Designing an antibody against a charged helical face of a response regulator

How does a protein grip a surface that water already solvates well? The target here is a response regulator, and its largely helical site mixes many glutamates with arginines, a tyrosine and a few nonpolar side chains. Covering a charged group costs it some of its water, so a binder must repay that cost through ion pairs, hydrogen bonds or close packing.

Target sequence: MPYRVLIVEDEIIVATEIEYVIEEMGYESVGIAADQKSALAHATQADIALVDLNLRDGPTGINIGKILAQTHGVTVAFLTANPSQLGDGVAGALGVMPKPATERDIRELMEYAAARRRAADARPPRRLRAFSSNDASLA

Starting antibody Fv: VH: EVQLQESGAELVRPGTSVKMSCKAAGYTFTNDRFGWVKQRPGHGLEWIGDINLVYGLANYNEKFKGKATLTADTSSSTAYMQLSSLTSEDSALYYCARRIPTGGKVVEYWGQGTLVTVSA VL: DIVMTQSPASLSASVGETVTITCRASENIEFALTWYQQKQGKSPQLLVYNAYKLAEGVPSRFSGSGSGTQFSLKINSLQPEDFGSYYCQHRDDYPKTFGTGTKLEIK

The predicted pose of the binder on its target:
């Protein structure tokens, strides 16, 4: 069964390009959410989420990623123009990749996220700043 | 279920332009991206570019910039390619292709090809 | 541009044989490799995507493998409908170049 992917991004052209790549890889899109309310409405349907920090309703992305990872067990990676806003990271999330991201960057991030969900050994992509707080016990 | 129909063969003179079409039957998806591919006899496949049908965003192989222009008409579910300043090197079969995810699997449809013959 | 090199350029085989076609990328493309089948006079058809995933409707006698720069397409127990040309294509970044092609002919 393919993993289900939530895209949390308020720039629709960016979001649809990400959606194209993950679908081209054979993953299922559960949708594109541009704010916290819509993102959390998909939480129980998602296995993996790609989350931007600054959204239609403001800088809600850190909180969205925290809830998805810690409350719903979603594999979360942040994809943002402002990676420094995450400081030392978010407990339970994989890491952060800076925008702009190429199709190659998205493919590598998805392969890593899928491997982590399978508990397989995998190296993080070079452009991903992996969080030292990947362990959910750090929350 | 989704089929691609390309426009018919073209016999054209050098130095002119030609515009071909690729129409998707049935439903248009929000992530509707159409690729274009050139095949000359005795040659392999060359990727020309692709276009997002909904937003009209095109990506080109640098080799074909200035030669090919990709456009789209969302309302008719049709992608277009115009080739300009035609030479004998442009004589080829031109395919469009569209990748469709279905239930976490991938299906890809190709048109039947548009044959372009450039002859003095 | 990433150059995709296929080998062999042509191959003769009998029905029932197992064959392997290879594709080499000039740069690391991870898993961003696609295989197409093109029967004579027909459009290409998607066979394998993401290096190892079979497209909808493709028989299980086909399998793709590899990552990075070296990839293979294996066809177990060839059937008459398997003869034709095979192309790889990378989709790692633009331009999404095709391989040089392999013609599989009946012996």
């Amino acid at each position: 069964m393919p993993y289900r992917v939530l895209i949390v991004e308020d720039e629709i052209i960016v979001a649809t390009e990400i959606e194209y790549v993950i679908e081209e890889m054979g993953y299922e899109s559960v949708g594109i959410a541009a704010d916290q309310k819509s993102a959390l409405a998909h939480a129980t349907q998602a296995d993996i989420a790609l989350v931007d920090l600054n959204l239609r309703d403001g800088p809600t992305g850190i909180n969205i990623g925290k809830i998805l990872a810690q409350t719903h067990g979603v594999t979360v990676a942040f994809l943002t123009a402002n990676p420094s806003q995450l400081g030392d990271g978010v407990a339970g999330a994989l890491g952060v990749m800076p925008k702009p991201a190429t199709e190659r960057d998205i493919r590598e991030l998805m392969e890593y996220a899928a491997a982590r969900r399978r508990a397989a050994d995998a190296r993080p992509p070079r452009r991903l700043r992996a969080f030292s707080s990947n362990d959910a016990s750090l929350a | 279920e989704v089929q691609l129909q390309e426009s018919g063969a073209e016999l054209v003179r050098p130095g002119t332009s030609v515009k071909m079409s690729c129409k998707a039957a049935g439903y248009t998806f929000t992530n509707d991206r159409f690729g274009w591919v050139k095949q000359r006899p005795g040659h392999g496949l060359e990727w020309i570019g692709d276009i997002n049908l909904v937003y009209g965003l095109a990506n080109y192989n640098e080799k074909f910039k200035g030669k090919a222009t990709l456009t789209a008409d969302t309302s008719s579910s049709t992608a277009y390619m115009q080739l300009s300043s035609l030479t004998s090197e442009d004589s080829a079969l031109y395919y469009c292709a569209r990748r469709i995810p279905t239930g976490g699997k991938v299906v890809e449809y190709w048109g039947q090809g548009t044959l372009v013959t450039v002859s003095a | 541009d990433i150059v995709m090199t296929q080998s062999p350029a042509s191959l003769s085989a009998s029905v029932g044989e197992t064959v392997t076609i290879t594709c080499r990328a000039s740069e690391n493309i991870e898993f961003a490799l696609t295989w197409y089948q093109q029967k004579q006079g027909k459009s290409p058809q998607l066979l394998v995507y993401n290096a190892y995933k079979l497209a909808e409707g493709v028989p299980s006698r086909f399998s793709g493998s590899g990552s990075g720069t070296q990839f293979s397409l294996k066809i177990n127990s060839l059937q008459p409908e398997d003869f034709g040309s095979y192309y790889c294509q990378h989709r790692d970044d633009y331009p999404k170049t095709f391989g040089t092609g392999t013609k599989l002919e009946i012996k």

Every structure and outcome below reflects a computed view of the interface, not an experiment. Antibody residues carry HC for the heavy chain or LC for the light chain, and unprefixed residues belong to the target. Numbering runs sequentially along each chain. Each variant is made from, and compared with, the incumbent, the best design so far.

What happens when the starting design takes HC Asn31Pro, LC Arg91Glu and LC Asp92Glu?

Prediction: The mutations are predicted to destabilize the complex, and the starting design stays. The antibody adopts a different pose, in which LC Glu91 faces Glu24 with a like charge where arginine made a salt bridge. LC Glu92 leaves Arg104 and lies near Glu111, while HC Pro31 lacks the asparagine's hydrogen bond to Glu23. Repulsion plausibly contributes, though the effects cannot be separated.

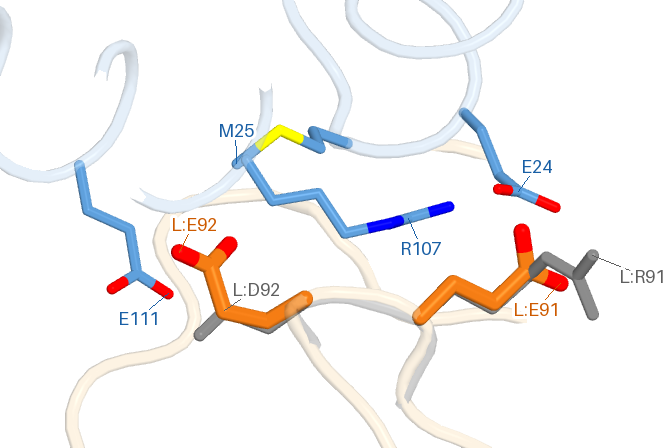
LC Arg91Glu and LC Asp92Glu near Glu24, Arg107 and Glu111, with the old binder laid onto the new pose, old side chains gray, new ones orange and target residues blue. Each close-up shows one of several predicted models, with close polar atoms joined by dashes; the text goes by what most predictions agree on, which may be fewer bonds.

How does the combination of HC Arg33Thr, LC Arg91Gln and LC Asp92Ser fare?

Prediction: Predicted binding is far weaker. Each mutation neutralizes a salt bridge partner: HC Arg33 pairs with Glu17, LC Arg91 with Glu24 and LC Asp92 with Arg104. The variant cannot be placed reliably on the target, so its new contacts are unknown.

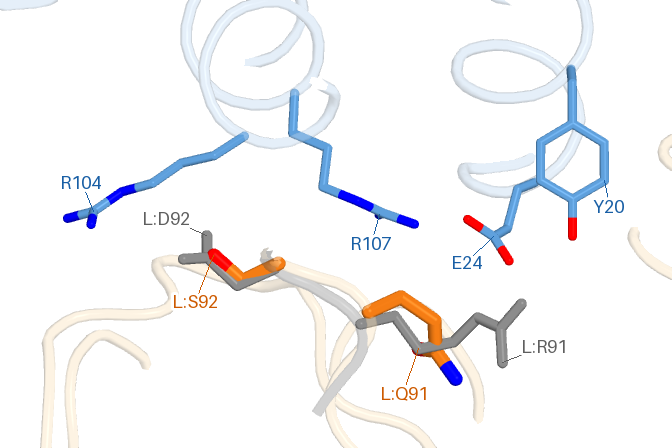
LC Arg91Gln and LC Asp92Ser laid onto the earlier pose, beside Tyr20, Glu24, Arg104 and Arg107.

What follows from HC Asn31His, HC Val106Ile and LC Glu30Leu?

Prediction: Predicted affinity is higher, and this variant becomes the incumbent. LC Glu30 sits close to the like charge of Glu108, whereas leucine rests against both Glu108 and Arg107. HC Ile106 keeps valine's contact with Glu24, and HC His31 retains Tyr20 but lets go of Thr16 and Glu23. Relief of repulsion is a reasonable explanation, but no mutation is tested alone, and neighboring contacts also rearrange.

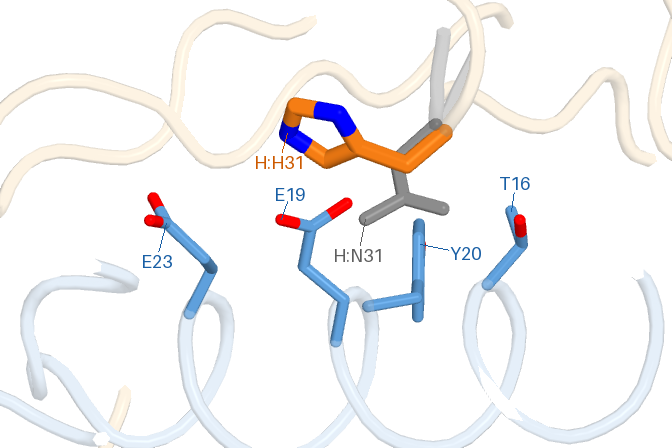
HC Asn31His with Thr16, Glu19, Tyr20 and Glu23.

What does LC Arg91His do on its own?

Prediction: It is predicted to stabilize the complex and is carried forward. Histidine keeps the backbone hydrogen bond to Arg107 while giving up arginine's salt bridge to Glu24 and hydrogen bond to Tyr20. These losses do not explain the gain. Perhaps a large cation is costly so near Arg107, especially when HC Arg99 already pairs with Glu24.

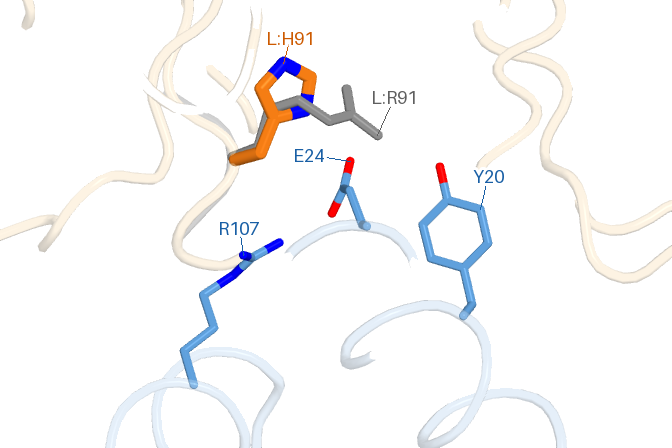
LC Arg91His with Tyr20, Glu24 and Arg107.

How does the complex respond to HC Thr102Leu with LC Asp93Tyr?

Prediction: Predicted affinity is much lower. HC position 102 only grazes Glu23 with either side chain. LC Tyr93 still lies against Arg104 but loses the aspartate's hydrogen bond to the target's Thr102. That makes the light chain mutation the likelier cause, without isolating it.

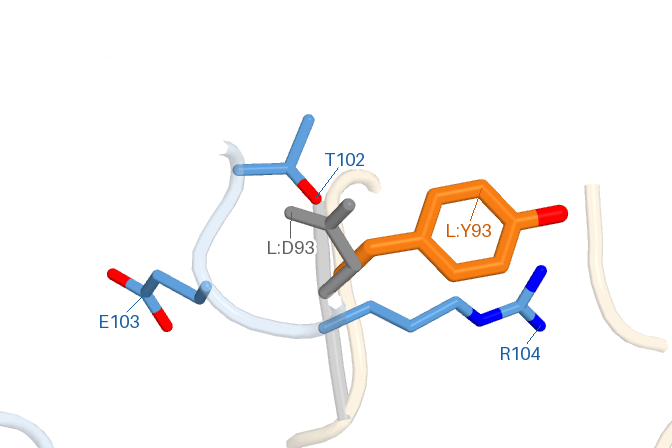
LC Asp93Tyr with the target's Thr102, Glu103 and Arg104.

What is the effect of HC Tyr55Arg, HC Gly104Arg and LC Asp92Asn together?

Prediction: They are predicted to destabilize the complex greatly. HC Tyr55 covers Ile12, Ile13 and Thr16, whereas its replacement merely brushes Glu17, and HC Arg104 finds no lasting partner. As the pose shifts, LC Asn92 leaves the target's Arg104 to hydrogen bond with Met25 and Arg107. Extra positive charge does not automatically suit an acidic surface.

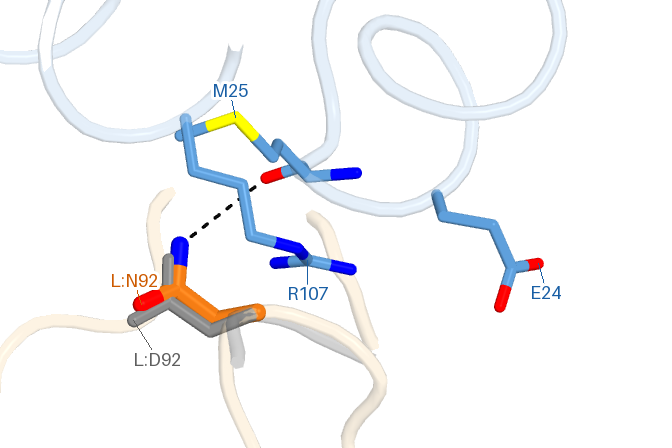
LC Asp92Asn near Glu24, Met25 and Arg107, with the old binder laid onto the new pose.

What if the only mutation is LC Asp92Tyr?

Prediction: Predicted binding is much weaker. Aspartate holds Arg104 by a salt bridge and a hydrogen bond between backbones. Tyrosine instead reaches Met25, Arg107 and Glu111, and the antibody moves, pulling HC Tyr55 off Ile12 and Thr16. The ring may not fit the original arrangement, and its new contacts apparently fail to compensate.

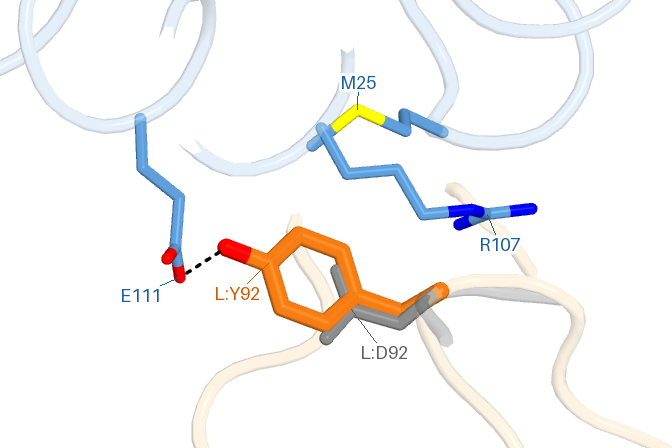
LC Asp92Tyr near Met25, Arg107 and Glu111, with the old binder laid onto the new pose.

Where do HC Leu57Val and HC Arg99Leu lead?

Prediction: Predicted affinity is far lower, and no dependable pose emerges. One mutation shortens a side chain resting on Glu17, and the other removes the charge that pairs with Glu24. Losing that salt bridge may be especially costly now that LC Arg91 is gone, although either mutation could contribute.

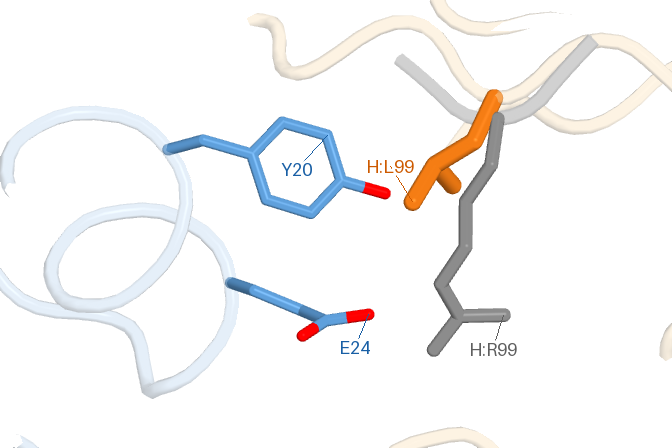
HC Arg99Leu laid onto the earlier pose, beside Tyr20 and Glu24.

How does HC Pro101Val compare with the incumbent?

Prediction: This single mutation is predicted to destabilize the complex severely. Proline nestles against Tyr20, Glu23 and Glu24. Valine loses Glu24, and in the shifted pose HC Tyr55 leaves Ile12 and Thr16 while HC Leu57 leaves Glu17. Proline restricts the backbone, so it probably holds the loop in a shape that seats the rest of the heavy chain.

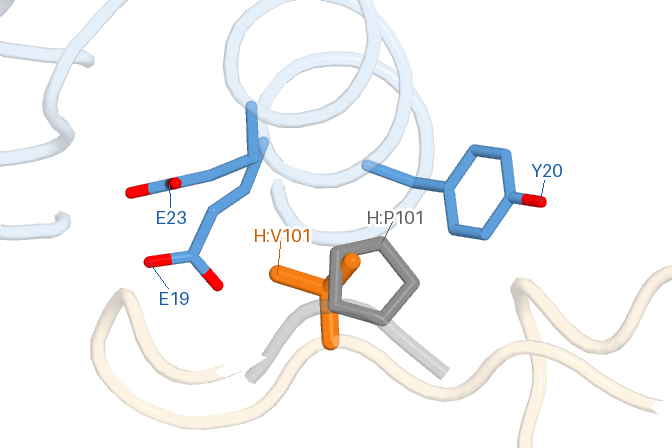
HC Pro101Val near Glu19, Tyr20 and Glu23, with the old binder laid onto the new pose.

What comes of LC Lys96Tyr?

Prediction: Predicted binding is far weaker. A neutral hydrogen bond replaces lysine's salt bridge to Glu103, and LC Asn50 loses contact with Met25. The mutation also removes a like charge near Arg107, but the ion pair seems worth much more than that relief.

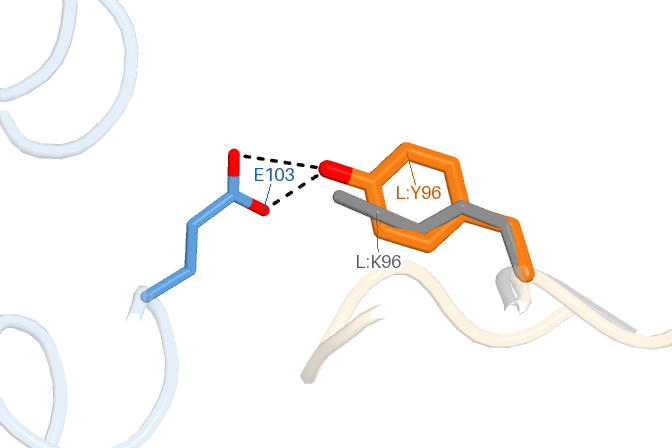
LC Lys96Tyr with Glu103.

What happens with HC Pro101Leu, LC Phe31Tyr and LC Asp92Glu?

Prediction: The variant has lower predicted affinity, so the incumbent stands. HC Leu101 trades Glu24 for Glu19, and LC Glu92 again leaves Arg104 for the neighborhood of Glu111. LC Tyr31 gains contacts with Met1, Pro2 and Gly26, where phenylalanine only skims Glu111. The pose shifts and loosens HC Tyr55 and HC Leu57, which may outweigh those gains.

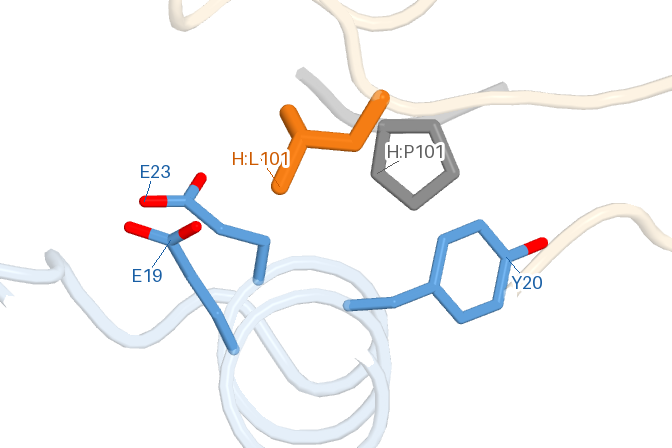
HC Pro101Leu near Glu19, Tyr20 and Glu23, with the old binder laid onto the new pose.

What is the result of pairing LC Phe31Lys with LC Asp92Ile?

Prediction: Predicted binding is stronger, and both mutations enter the incumbent. LC Ile92 gives up the salt bridge but preserves the backbone hydrogen bond with Arg104, and it lies against both Arg104 and Arg107. Arginine's hydrocarbon stem may suit such an aliphatic neighbor. New hydrogen bonds join LC Asn28 to Arg104 and LC His91 to Glu24. LC Lys31 has no persistent target contact, yet it could contribute through its charge.

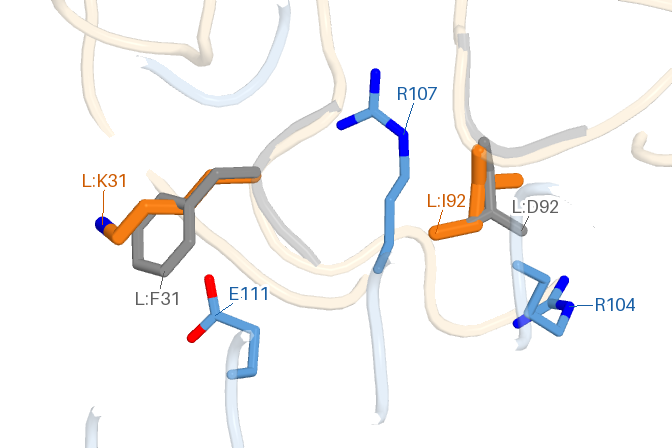
LC Asp92Ile and LC Phe31Lys with Arg104, Arg107 and Glu111.

How do HC Arg99Phe, HC Pro101Leu and LC Lys53Gly affect the complex?

Prediction: They are predicted to destabilize it sharply. HC Phe99 leans on Tyr20 but cannot replace the salt bridge to Glu24. HC Leu101 keeps proline's partners, and LC Gly53 loses only a glancing contact with Gly26. The pose shifts, with contacts to Ile12 and Glu17 lost. Both the missing charge and an altered loop shape are plausible causes.

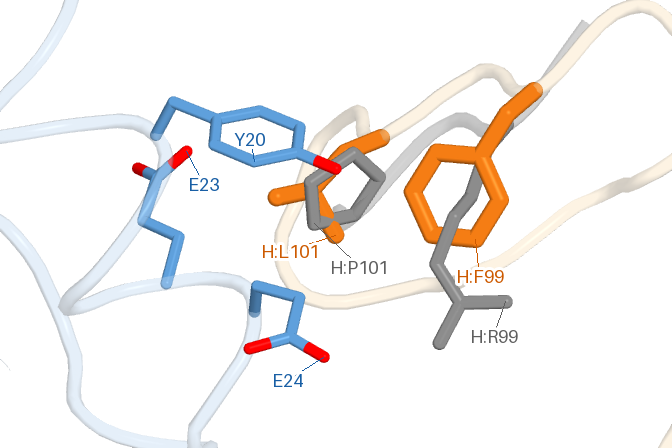
HC Pro101Leu and HC Arg99Phe with Tyr20, Glu23 and Glu24.

What about HC Arg33Tyr with LC Ile92Tyr?

Prediction: Predicted affinity is much lower. In the incumbent, HC Arg33 forms salt bridges with Glu17 and Glu103 and rests on Tyr20, whereas tyrosine only lies against Glu103. LC Tyr92 loses Arg104, and the antibody takes a different pose. The earlier result for LC Tyr92 alone cautions against blaming only the lost arginine.

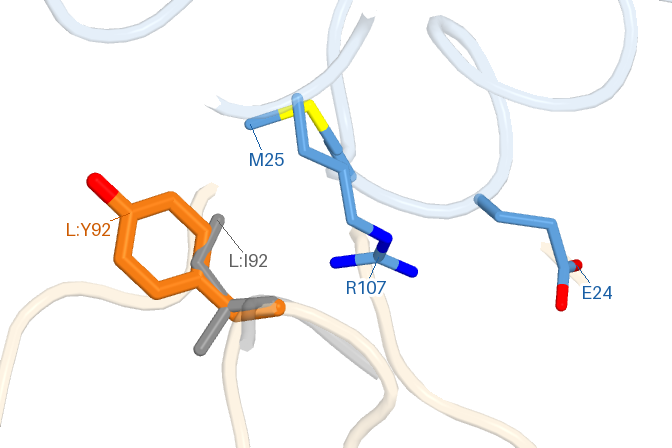
LC Ile92Tyr near Glu24, Met25 and Arg107, with the old binder laid onto the new pose.

What does LC Tyr94Phe do?

Prediction: Predicted binding is essentially unchanged, and the incumbent keeps its tyrosine. Phenylalanine loses the hydrogen bond to Glu103 but preserves the ring's contact with it. The hydroxyl seems to add little, perhaps because water serves Glu103 about as well.

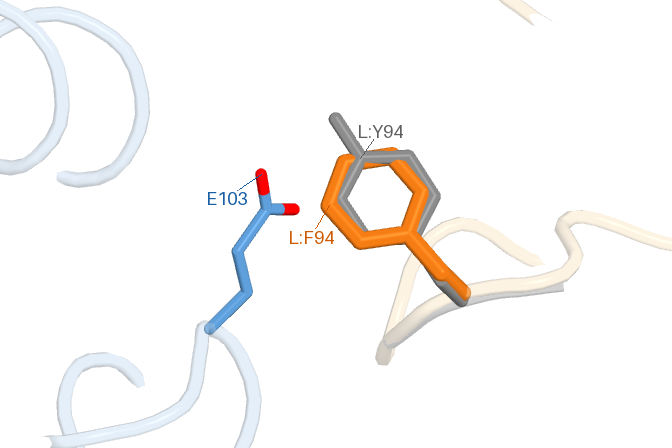
LC Tyr94Phe with Glu103.

The best design overall carries HC Asn31His, HC Val106Ile, LC Glu30Leu, LC Phe31Lys, LC Arg91His and LC Asp92Ile. Its predicted binding is far stronger than that of the starting design, and its interface is modelled with confidence.

Final sequence: VH: EVQLQESGAELVRPGTSVKMSCKAAGYTFTHDRFGWVKQRPGHGLEWIGDINLVYGLANYNEKFKGKATLTADTSSSTAYMQLSSLTSEDSALYYCARRIPTGGKIVEYWGQGTLVTVSA VL: DIVMTQSPASLSASVGETVTITCRASENILKALTWYQQKQGKSPQLLVYNAYKLAEGVPSRFSGSGSGTQFSLKINSLQPEDFGSYYCQHHIDYPKTFGTGTKLEIK

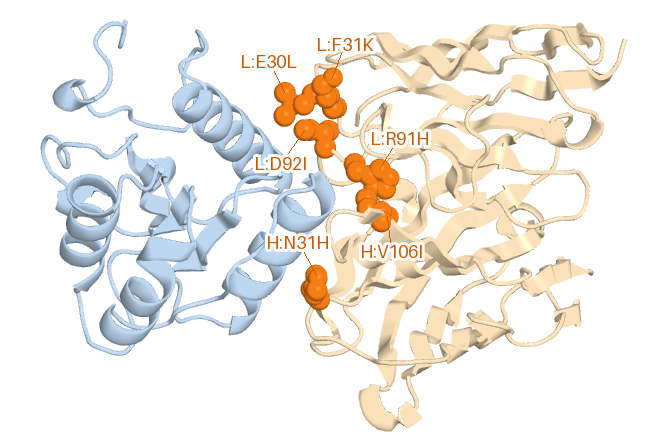
The whole final complex, with the target pale blue, the binder pale orange and side chains that differ from the start as orange spheres.

What, then, does this target want? The predictions favor positive charges placed directly against its glutamates: HC Arg33 at Glu17 and Glu103, HC Arg99 at Glu24, and LC Lys96 at Glu103, the last being the only one tested alone. They favor proline at HC 101 against Tyr20, Glu23 and Glu24. Combined mutations also suggest keeping the ring of HC Tyr55 over Ile12 and Ile13, and the small polar LC Asp93 beside the target's Thr102.

Around Arg104, Arg107 and Glu108, the predictions favor aliphatic side chains at LC 30 and LC 92, with histidine preferred over arginine at LC 91. Either tyrosine or phenylalanine serves at LC 94. They argue against placing acids beside the target's glutamates, neutralizing the anchoring cations, or putting tyrosine at LC 92. Every variant that moves the antibody from its pose has weaker predicted binding, even when it gains new contacts.